Q: The target is an exonuclease domain-containing protein from Alteromonadales, possibly just one domain of it: MTLDVMRQSYDFMMIVDIEHTCSHDGSIPPEEREIIELGAVVVDIKSSEIIDEFSALVRPQRHPQISNFCSQLTGITQSELDNSDNFKIVFSDFLHWYSKTPRVLFATWGAYDLVQINIDCASQNLPHFSPDAALNLKKIFKKVNKLKKPVGLARALELCQCEFEGSHHRALDDARNTVKLLPFIFSNTKPL

The starting binder is a nanobody, numbered sequentially along its chain: QVQLVESGGGLVQAGGSLKVSCAASGRTSKLKTMAWFRQAPGKEREFVSGIILEINTDYADSVKGRFTISRDNTKNTVSLQMDSLKPEDTAVYYCAATTKLLLFLPLEENYDYWGQGTQVTVSS

Folding the sequences together gives this model.
């Protein structure tokens, strides 16, 4: 899909990133992970500018005490999480915010963020979140750049000679930096 | 705060080659995207080629395979090598630049800085 074809249906792209509870010792298995941060940016495809942002911390409920490993990795403190709204409230705010931008294409770096969102939705008895279309930018980046394997955000930025700005493993900063990769993923002259 | 000056235009026979260059001065370290546009007499200005940083390039269909855009390591100069020139390549060639990493290169309104242009004339 070229940018010209994409622009027939979409004016904006929304890049979403999440952070979740984690452990180095297996004390939090994958099915018990909880979102602790949700970040998103809206990019105007025509101008390439970020025109809106969403950022919120999320108080985990199943494993409310985060590990030192998780806190050091993300820079998110226990106190910040303890003072934050739970997933049900934050995700309701996100959906309201998301609905304000028509003709927006949902995108993430990899497939995991959407899977994790729906794990959290299920645990809170919320409806399954299914955007009309969702792009896995990591997979497309691999294909377009003829890589042997998918790469993480930091490595992708390095390959494109882009510097990371802000703090690694913070959801809004990761989403902002993913925007820098879009010109190396999409072309006016090449199908997706 | 950025000034762009084109050079290297001139008269060339069809089938020949020409290189145009654009020198950037001022606060050039923030320039992320640079491009060439051209305007033939009686026509609207059109996108020719663009380069993001020093690595991602794109070309209008009419010049693919004949033109090569490049940017030096200091990011002060962008060049357009034009081979196999045709009379329809006759135009004023404009250098353009912006501090943004552009997703869509052909829109003139995305570029903040413009040169005054250099004439390229291809004789039949």
């Amino acid at each position: 899909m070229t940018l010209d074809v994409m622009r027939q249906s979409y004016d904006f792209m929304m890049i979403v990133d999440i952070e979740h509870t984690c452990s180095h010792d297996g004390s939090i298995p994958p099915e018990e992970r909880e979102i602790i941060e949700l970040g998103a940016v809206v990019v105007d495809i025509k101008s390439s500018e970020i025109i809106d942002e969403f950022s919120a911390l999320v108080r985990p409920q199943r494993h409310p005490q985060i590990s030192n490993f998780c806190s050091q990795l993300t820079g998110i403190t226990q106190s910040e999480l303890d003072n934050s709204d739970n997933f049900k409230i934050v995700f309701s705010d996100f959906l309201h915010w998301y609905s304000k931008t028509p003709r927006v294409l949902f995108a993430t770096w990899g497939a995991y963020d959407l899977v994790q969102i729906n794990i959290d939705c299920a645990s809170q008895n919320l409806p399954h979140f299914s955007p009309d279309a969702a792009l896995n930018l990591k997979k497309i980046f691999k294909k377009v750049n003829k890589l042997k394997k998918p790469v993480g955000l930091a490595r992708a930025l390095e390959l494109c000679q882009c510097e990371f700005e802000g703090s690694h493993h913070r959801a809004l900063d990761d989403a902002r930096n993913t925007v820098k990769l879009l010109p190396f993923i999409f072309s006016n002259t090449k199908p997706l | 705060q950025v000034q762009l000056v084109e050079s290297g235009g001139g008269l060339v026979q069809a089938g020949g080659s020409l290189k145009v260059s654009c020198a950037a001065s001022g606060r050039t370290s923030k320039l992320k995207t640079m491009a060439w546009f051209r305007q033939a007499p009686g026509k609207e200005r059109e996108f020719v080629s663009g380069i993001i940083l020093e690595i991602n390039t794109d070309y209008a269909d009419s010049v693919k395979g004949r033109f090569t855009i490049s940017r030096d390591n200091t990011k002060n100069t962008v060049s357009l090598q034009m081979d196999s020139l045709k009379p329809e390549d006759t135009a004023v060639y404009y250098c353009a630049a912006t501090t943004k990493l552009l997703l869509f290169l052909p829109l003139e309104e995305n570029y903040d800085y413009w040169g005054q242009g250099t004439q390229v004339t291809v004789s039949s």

A: Every structure and binding outcome here is predicted by computation rather than measured.

Q: Trial 1 changes the binder's Asn56 to Thr, Leu101 to Asn, Leu102 to Met and Leu107 to Glu. What do the original residues touch?

A: In CDR2, Asn56 hydrogen-bonds to the backbone of target Pro183 and rests against Phe184. In CDR3, Leu101 lies against target Lys180, Leu107 against Lys46, and Leu102 grazes Ser47, Ser48 and Pro183. Computed binding goes down sharply, with no reliable placement on the target. Polar replacements may poorly suit the carbon-rich stems of those lysines. The starting design remains the template.

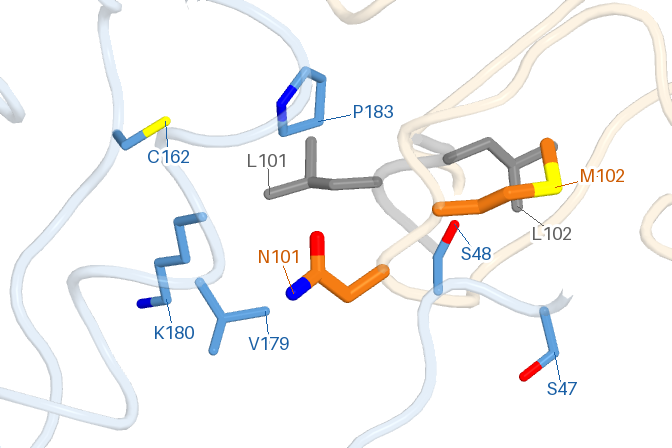
Leu101 to Asn and Leu102 to Met, overlaid on the template's pose near Ser47, Ser48, Lys180 and Pro183, with old side chains gray, new ones orange and target residues blue. In every panel, a dashed line is a polar contact in that particular model; a bond that most other predictions lack is treated as absent in the text.

Q: Trial 2 changes only Leu101, the neighbor of target Lys180, to Ser. What happens?

A: This is predicted to diminish binding greatly, and the pose becomes uncertain. Serine is small and polar, so it probably cannot replace leucine's nonpolar contact with the lysine stem.

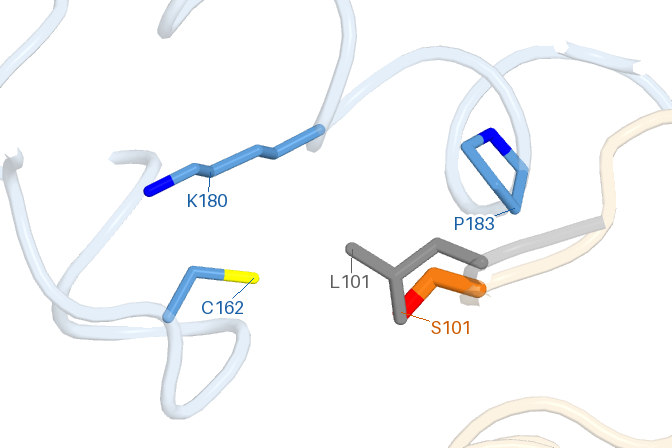
Leu101 to Ser, with target Cys162, Lys180 and Pro183.

Q: What about trial 3, with Ile55 to Val, Tyr59 to Phe, Leu101 to Met and Leu105 to His?

A: Ile55 sits against target Cys160, Gln161 and Phe184, and Leu101 against Lys180, while Tyr59 only brushes Thr189 and Leu105 only brushes Asn188. Computed binding goes down, without a dependable pose. Valine may underfill the space at 55, or flexible methionine may settle less well at 101, but the effects cannot be separated.

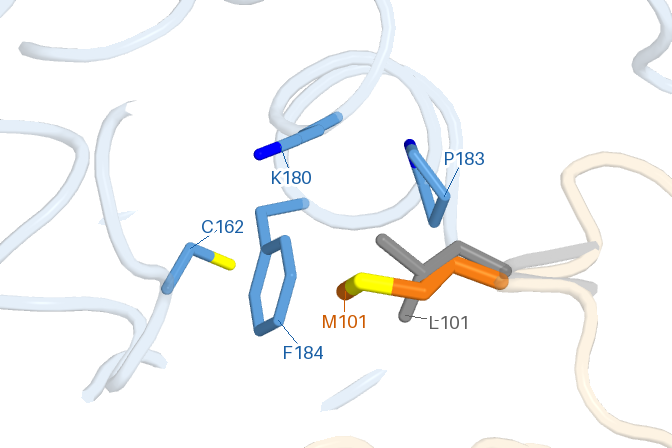
Leu101 to Met, with target Cys162, Lys180, Pro183 and Phe184.

Q: Trial 4 combines Ile55 to Phe, Leu103 to Ala, Phe104 to Pro and Leu107 to Met. Where do these act?

A: Leu103 nestles among target Leu3, Ile45, Leu182 and Phe186, and its backbone hydrogen-bonds to Ser48. Phe104 also meets target Leu3, Ile55 meets the patch around Phe184, and Leu107 meets Lys46. The set is predicted to diminish binding severely, leaving no trustworthy pose. Alanine would leave much of that hydrophobic pocket empty, one plausible cause among several.

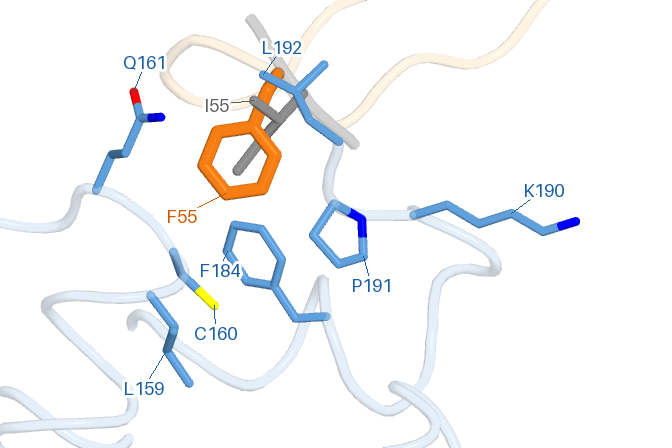
Ile55 to Phe, with target residues including Cys160, Gln161 and Phe184.

Q: In trial 5, Leu105, which just reaches target Asn188, becomes Ile. How does that fare?

A: Computed binding stays about level, and the template is unchanged. Ile105 grazes target Thr189. Binder Asn56 takes over from Asp58 in hydrogen-bonding to Thr189, and Leu53 settles against target Gln161. Swapping similar side chains at the rim probably matters little.

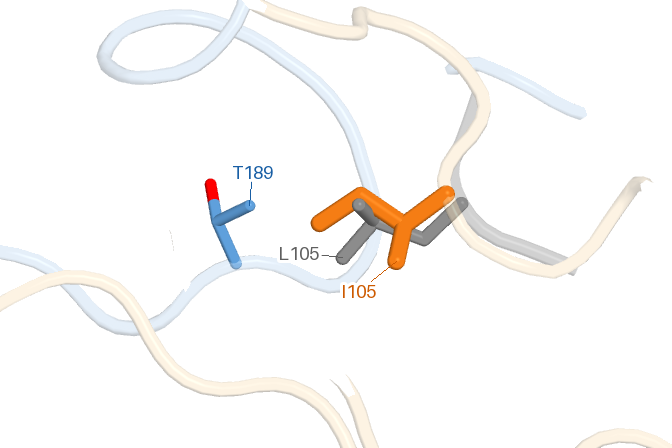
Leu105 to Ile, with target Thr189.

Q: Trial 6 brings Leu53 to Tyr, Asn56 to Leu, Lys100 to Pro and Phe104 to Tyr. What is the result?

A: Lys100 forms a salt bridge with target Glu49, Asn56 bonds to the Pro183 backbone, and Phe104 touches Leu3. Leu53 skims target Cys160, Gln161, Cys162 and Phe184. Computed binding goes far down, and the complex cannot be modelled with confidence. Proline has no charge and leucine's side chain cannot hydrogen-bond, so losing two polar links may contribute.

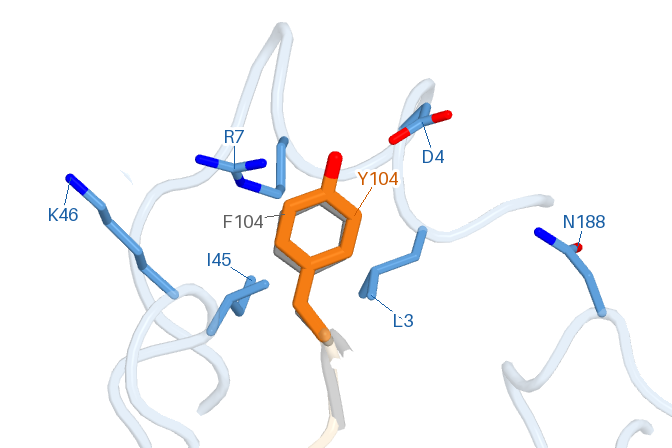
Phe104 to Tyr, with target residues including Leu3, Arg7, Ile45 and Lys46.

Q: And trial 7, with Glu54 to Asp, Tyr59 to Thr, Lys100 to Ser and Leu102 to Arg?

A: Lys100 pairs with target Glu49, Tyr59 and Leu102 touch the target only lightly, and Glu54 has no consistent partner. Together the substitutions are predicted to diminish binding heavily, with no settled pose. Serine cannot form the salt bridge, and the added arginine apparently does not compensate.

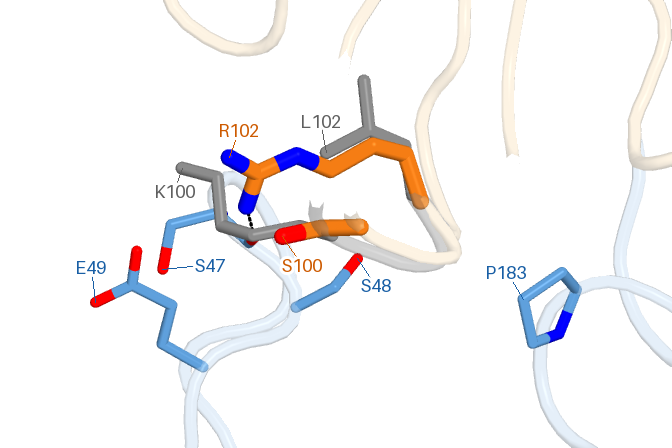
Leu102 to Arg and Lys100 to Ser, with target Ser47, Ser48, Glu49 and Pro183.

Q: Trial 8 stays within CDR3: Lys100 to Thr, Leu102 to Tyr, Leu105 to Gln and Pro106 to Met. What follows?

A: Beyond Lys100's link to target Glu49, the original contacts are faint: Leu102 near Ser47, Ser48 and Pro183, and Leu105 and Pro106 near Asn188. Computed binding goes down steeply, and the placement is unreliable. The positive charge is gone again, although removing Pro106 could also loosen the loop.

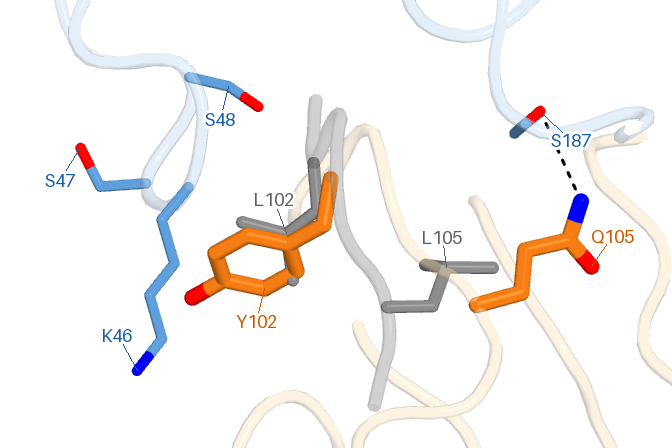
Leu102 to Tyr and Leu105 to Gln, with target Lys46, Ser47, Ser48 and Ser187.

Q: How about Ile55 to Gly, Asn56 to Ile, Phe104 to Trp and Leu107 to Ala in trial 9?

A: Ile55 and Asn56 both lean on target Phe184, Phe104 on Leu3 and Leu107 on Lys46. The combination is predicted to diminish binding by a wide margin, and no clear pose emerges. Glycine and alanine strip away contact surface, isoleucine lacks asparagine's amide, and tryptophan may be too bulky. Any of these could matter.

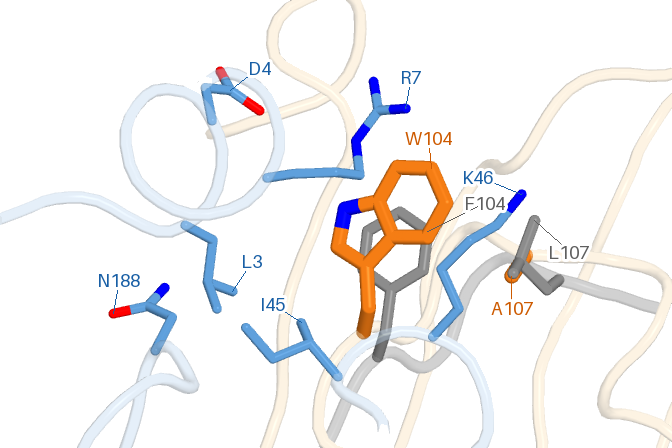
Phe104 to Trp and Leu107 to Ala, with target residues including Leu3, Arg7, Ile45 and Lys46.

Q: Trial 10 makes Leu53 to Thr, Lys100 to Arg, Leu101 to Pro and Leu105 to Tyr. What do the predictions say?

A: Lys100 and Leu101 engage target Glu49 and Lys180 respectively, while Leu53 hovers near Cys160 and Leu105 near Asn188. Computed binding goes up, and this variant becomes the template.

Thr53 hydrogen-bonds to the backbone of target Cys160 and contacts Gln161. Arg100 keeps the salt bridge and adds a hydrogen bond to the target's Ser47 backbone. Pro101 touches both Lys180 and Pro183 of the target, whereas Tyr105 only grazes Ser187. Elsewhere, binder Ile52 gains target Phe184 and Glu54's backbone bonds to Gln161, though Asp58 loses its bond to Thr189. Extra hydrogen bonds and a stiffer, still nonpolar residue at 101 probably help, but no one substitution can take the credit.

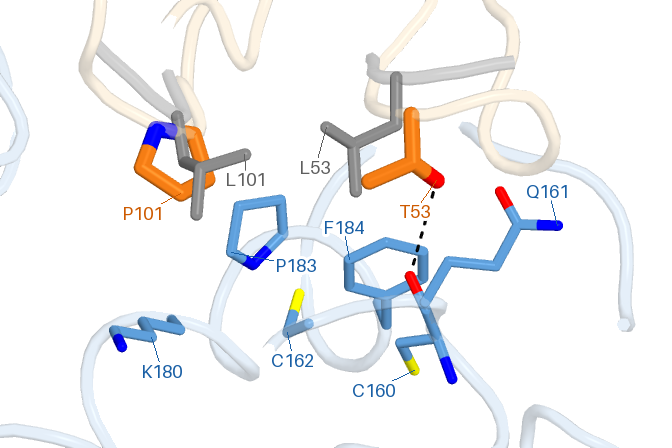
Leu101 to Pro and Leu53 to Thr, with target residues including Cys160, Gln161, Lys180 and Pro183.

Q: On this template, trial 11 applies Ile55 to Thr, Asn56 to Ser, Asp58 to Leu and Arg100 to Ser. What happens?

A: Ile55 and Asn56 flank target Phe184, Asp58 touches Asn188, and Arg100 holds Ser47 and Glu49. Computed binding goes down drastically, with no credible pose. Serine probably cannot span arginine's contacts, and threonine offers less nonpolar surface than isoleucine.

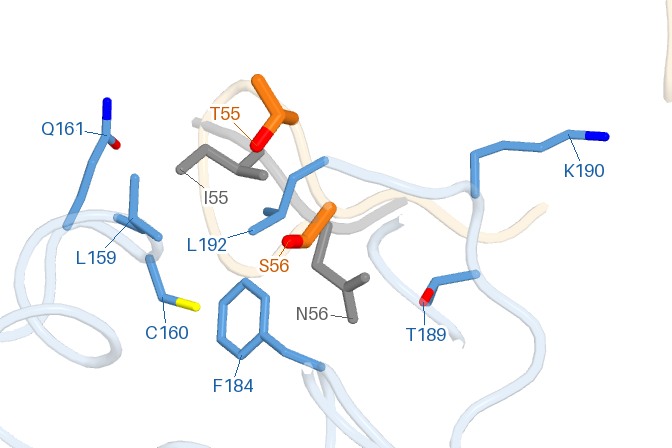
Ile55 to Thr and Asn56 to Ser, overlaid on the template's pose near target Cys160, Gln161 and Phe184.

Q: Trial 12 has Leu102 to Phe, Leu103 to Thr, Phe104 to Tyr and Asn110 to Tyr. What do these replace?

A: Leu103 fills the pocket of target Ile45, Leu182, Pro183 and Phe186, and Asn110 hydrogen-bonds to the Lys46 backbone. Leu102 lightly touches target Ser47, Ser48 and Pro183, as Phe104 does Leu3, Arg7 and Lys46. The changes are predicted to diminish binding substantially, and the pose is in doubt. A smaller, polar residue in the hydrophobic pocket is a likely contributor, as is losing the asparagine.

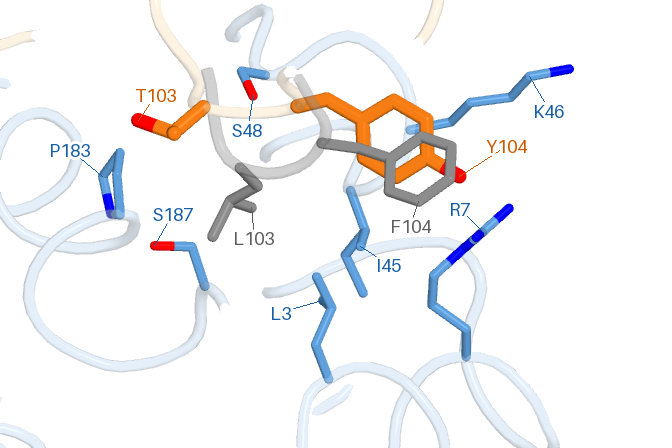
Phe104 to Tyr and Leu103 to Thr, overlaid on the template's pose near target Leu3, Ile45, Lys46 and Pro183.

Q: Trial 13 is Glu54 to Leu alone, where the binder's backbone bonds to target Gln161. What does it do?

A: Computed binding goes down a long way, and no firm placement is found. The contacts do not explain this, since leucine has the same backbone. The glutamate may support the shape or solvation of CDR2.

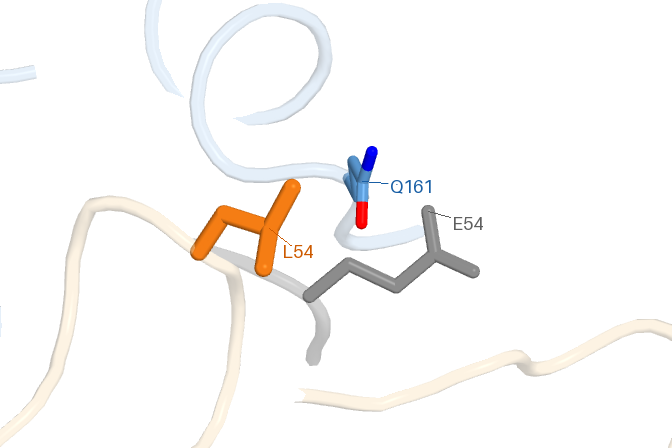
Glu54 to Leu, overlaid on the template's pose beside target Gln161.

Q: What comes of trial 14, with Ile55 to Arg, Thr57 to Ile, Pro101 to Ile and Tyr105 to Pro?

A: Ile55 contacts target Cys160, Gln161 and Phe184, and Pro101 contacts Lys180 and Pro183. Thr57 and Tyr105 merely brush target Lys190 and Ser187. This set is predicted to diminish binding strongly. Arg55 bonds to the backbone of target Leu159 but gives up isoleucine's contacts, and binder Thr53 and Glu54 lose their hydrogen bonds. Ile101 keeps proline's partners, while Ile57 and Pro105 have no lasting ones. The weakened CDR2 contact looks the likeliest cause.

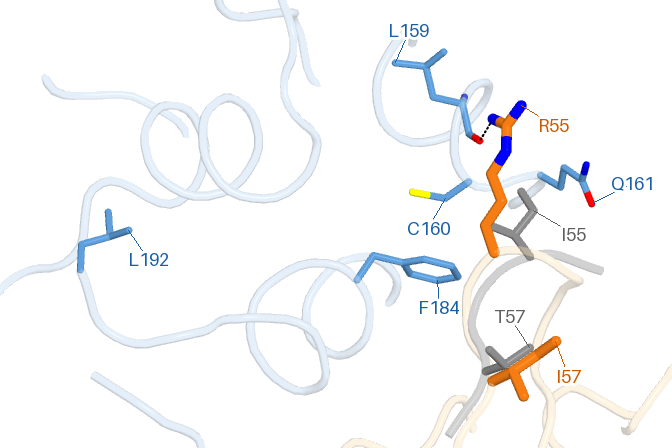
Ile55 to Arg and Thr57 to Ile, with target residues including Leu159, Cys160, Gln161 and Phe184.

Q: Trial 15 changes Lys32 to Gln, in CDR1. What does that lysine touch?

A: It has no persistent contact with the target. The substitution is predicted to boost binding greatly and is carried into the template. Gln32 just reaches target Lys180, while binder Arg100 gains contact with target Ser48 and Pro101 with Val179. Removing a positive charge near Lys180 may relieve repulsion and let CDR3 sit closer.

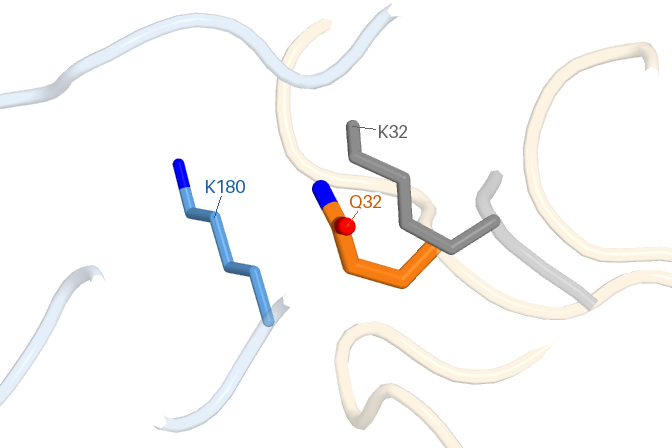
Lys32 to Gln, with target Lys180.

Q: Trial 16 changes Phe104 to Leu. How does that turn out?

A: In this template, Phe104 lies against target Leu3, Arg7, Ile45 and Lys46. Computed binding goes down sharply, with no dependable pose. Leucine is also hydrophobic, so the ring's size and flat shape probably matter.

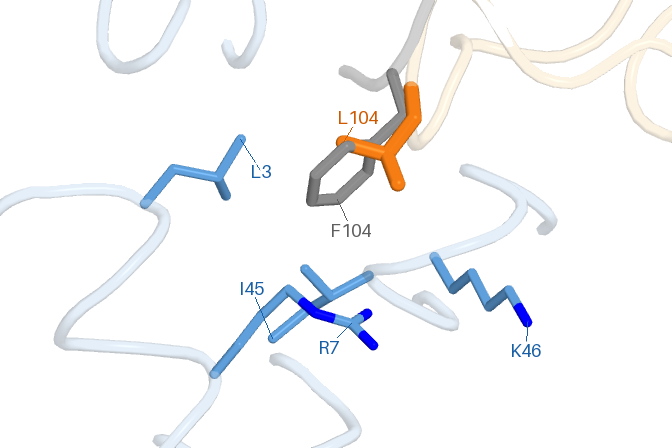
Phe104 to Leu, overlaid on the template's pose near target Leu3, Arg7, Ile45 and Lys46.

Q: Which design is best overall?

A: The one from trial 15, carrying Lys32 to Gln, Leu53 to Thr, Lys100 to Arg, Leu101 to Pro and Leu105 to Tyr. Its computed binding is far above the starting design's, and its interface is predicted with confidence.

Its sequence is: QVQLVESGGGLVQAGGSLKVSCAASGRTSKLQTMAWFRQAPGKEREFVSGIITEINTDYADSVKGRFTISRDNTKNTVSLQMDSLKPEDTAVYYCAATTRPLLFYPLEENYDYWGQGTQVTVSS

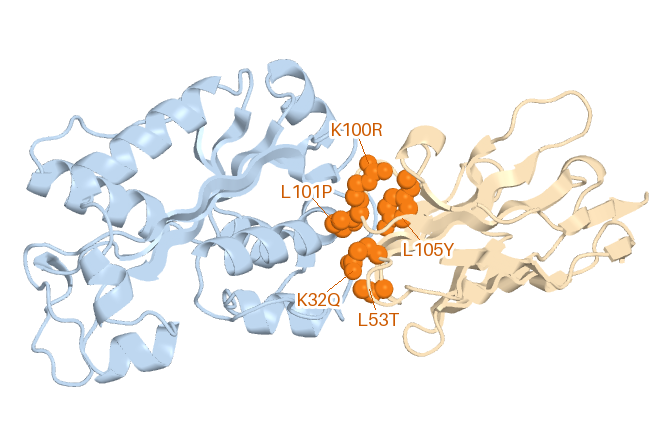
The whole final complex, with the target pale blue, the binder pale orange and side chains that differ from the start as orange spheres.

Q: What does this target want from a binder?

A: The predictions favor a hydrophobic CDR3 core, with Leu103 in the pocket of target Leu3, Ile45, Leu182, Pro183 and Phe186, and Phe104's ring beside it. Position 101 suits a nonpolar residue, proline in the best design, against the target's helical Val179, Lys180 and Pro183. Position 100 suits a long, positive side chain reaching target Ser47 to Glu49, while Leu107 and Asn110 hold target Lys46.

In CDR2, they favor Ile52 and Ile55 against target Phe184, with Thr53 and Asn56 hydrogen-bonding to the target's backbone at Cys160 and Pro183. In CDR1, they favor neutral glutamine over lysine at 32, near target Lys180.

The clearest things to avoid, each seen alone, are serine at 101 and leucine at 54 or 104. Shrinking Leu103, replacing Ile55 or Asn56, and removing the charge at 100 also look unfavorable, though that evidence comes only from combined substitutions.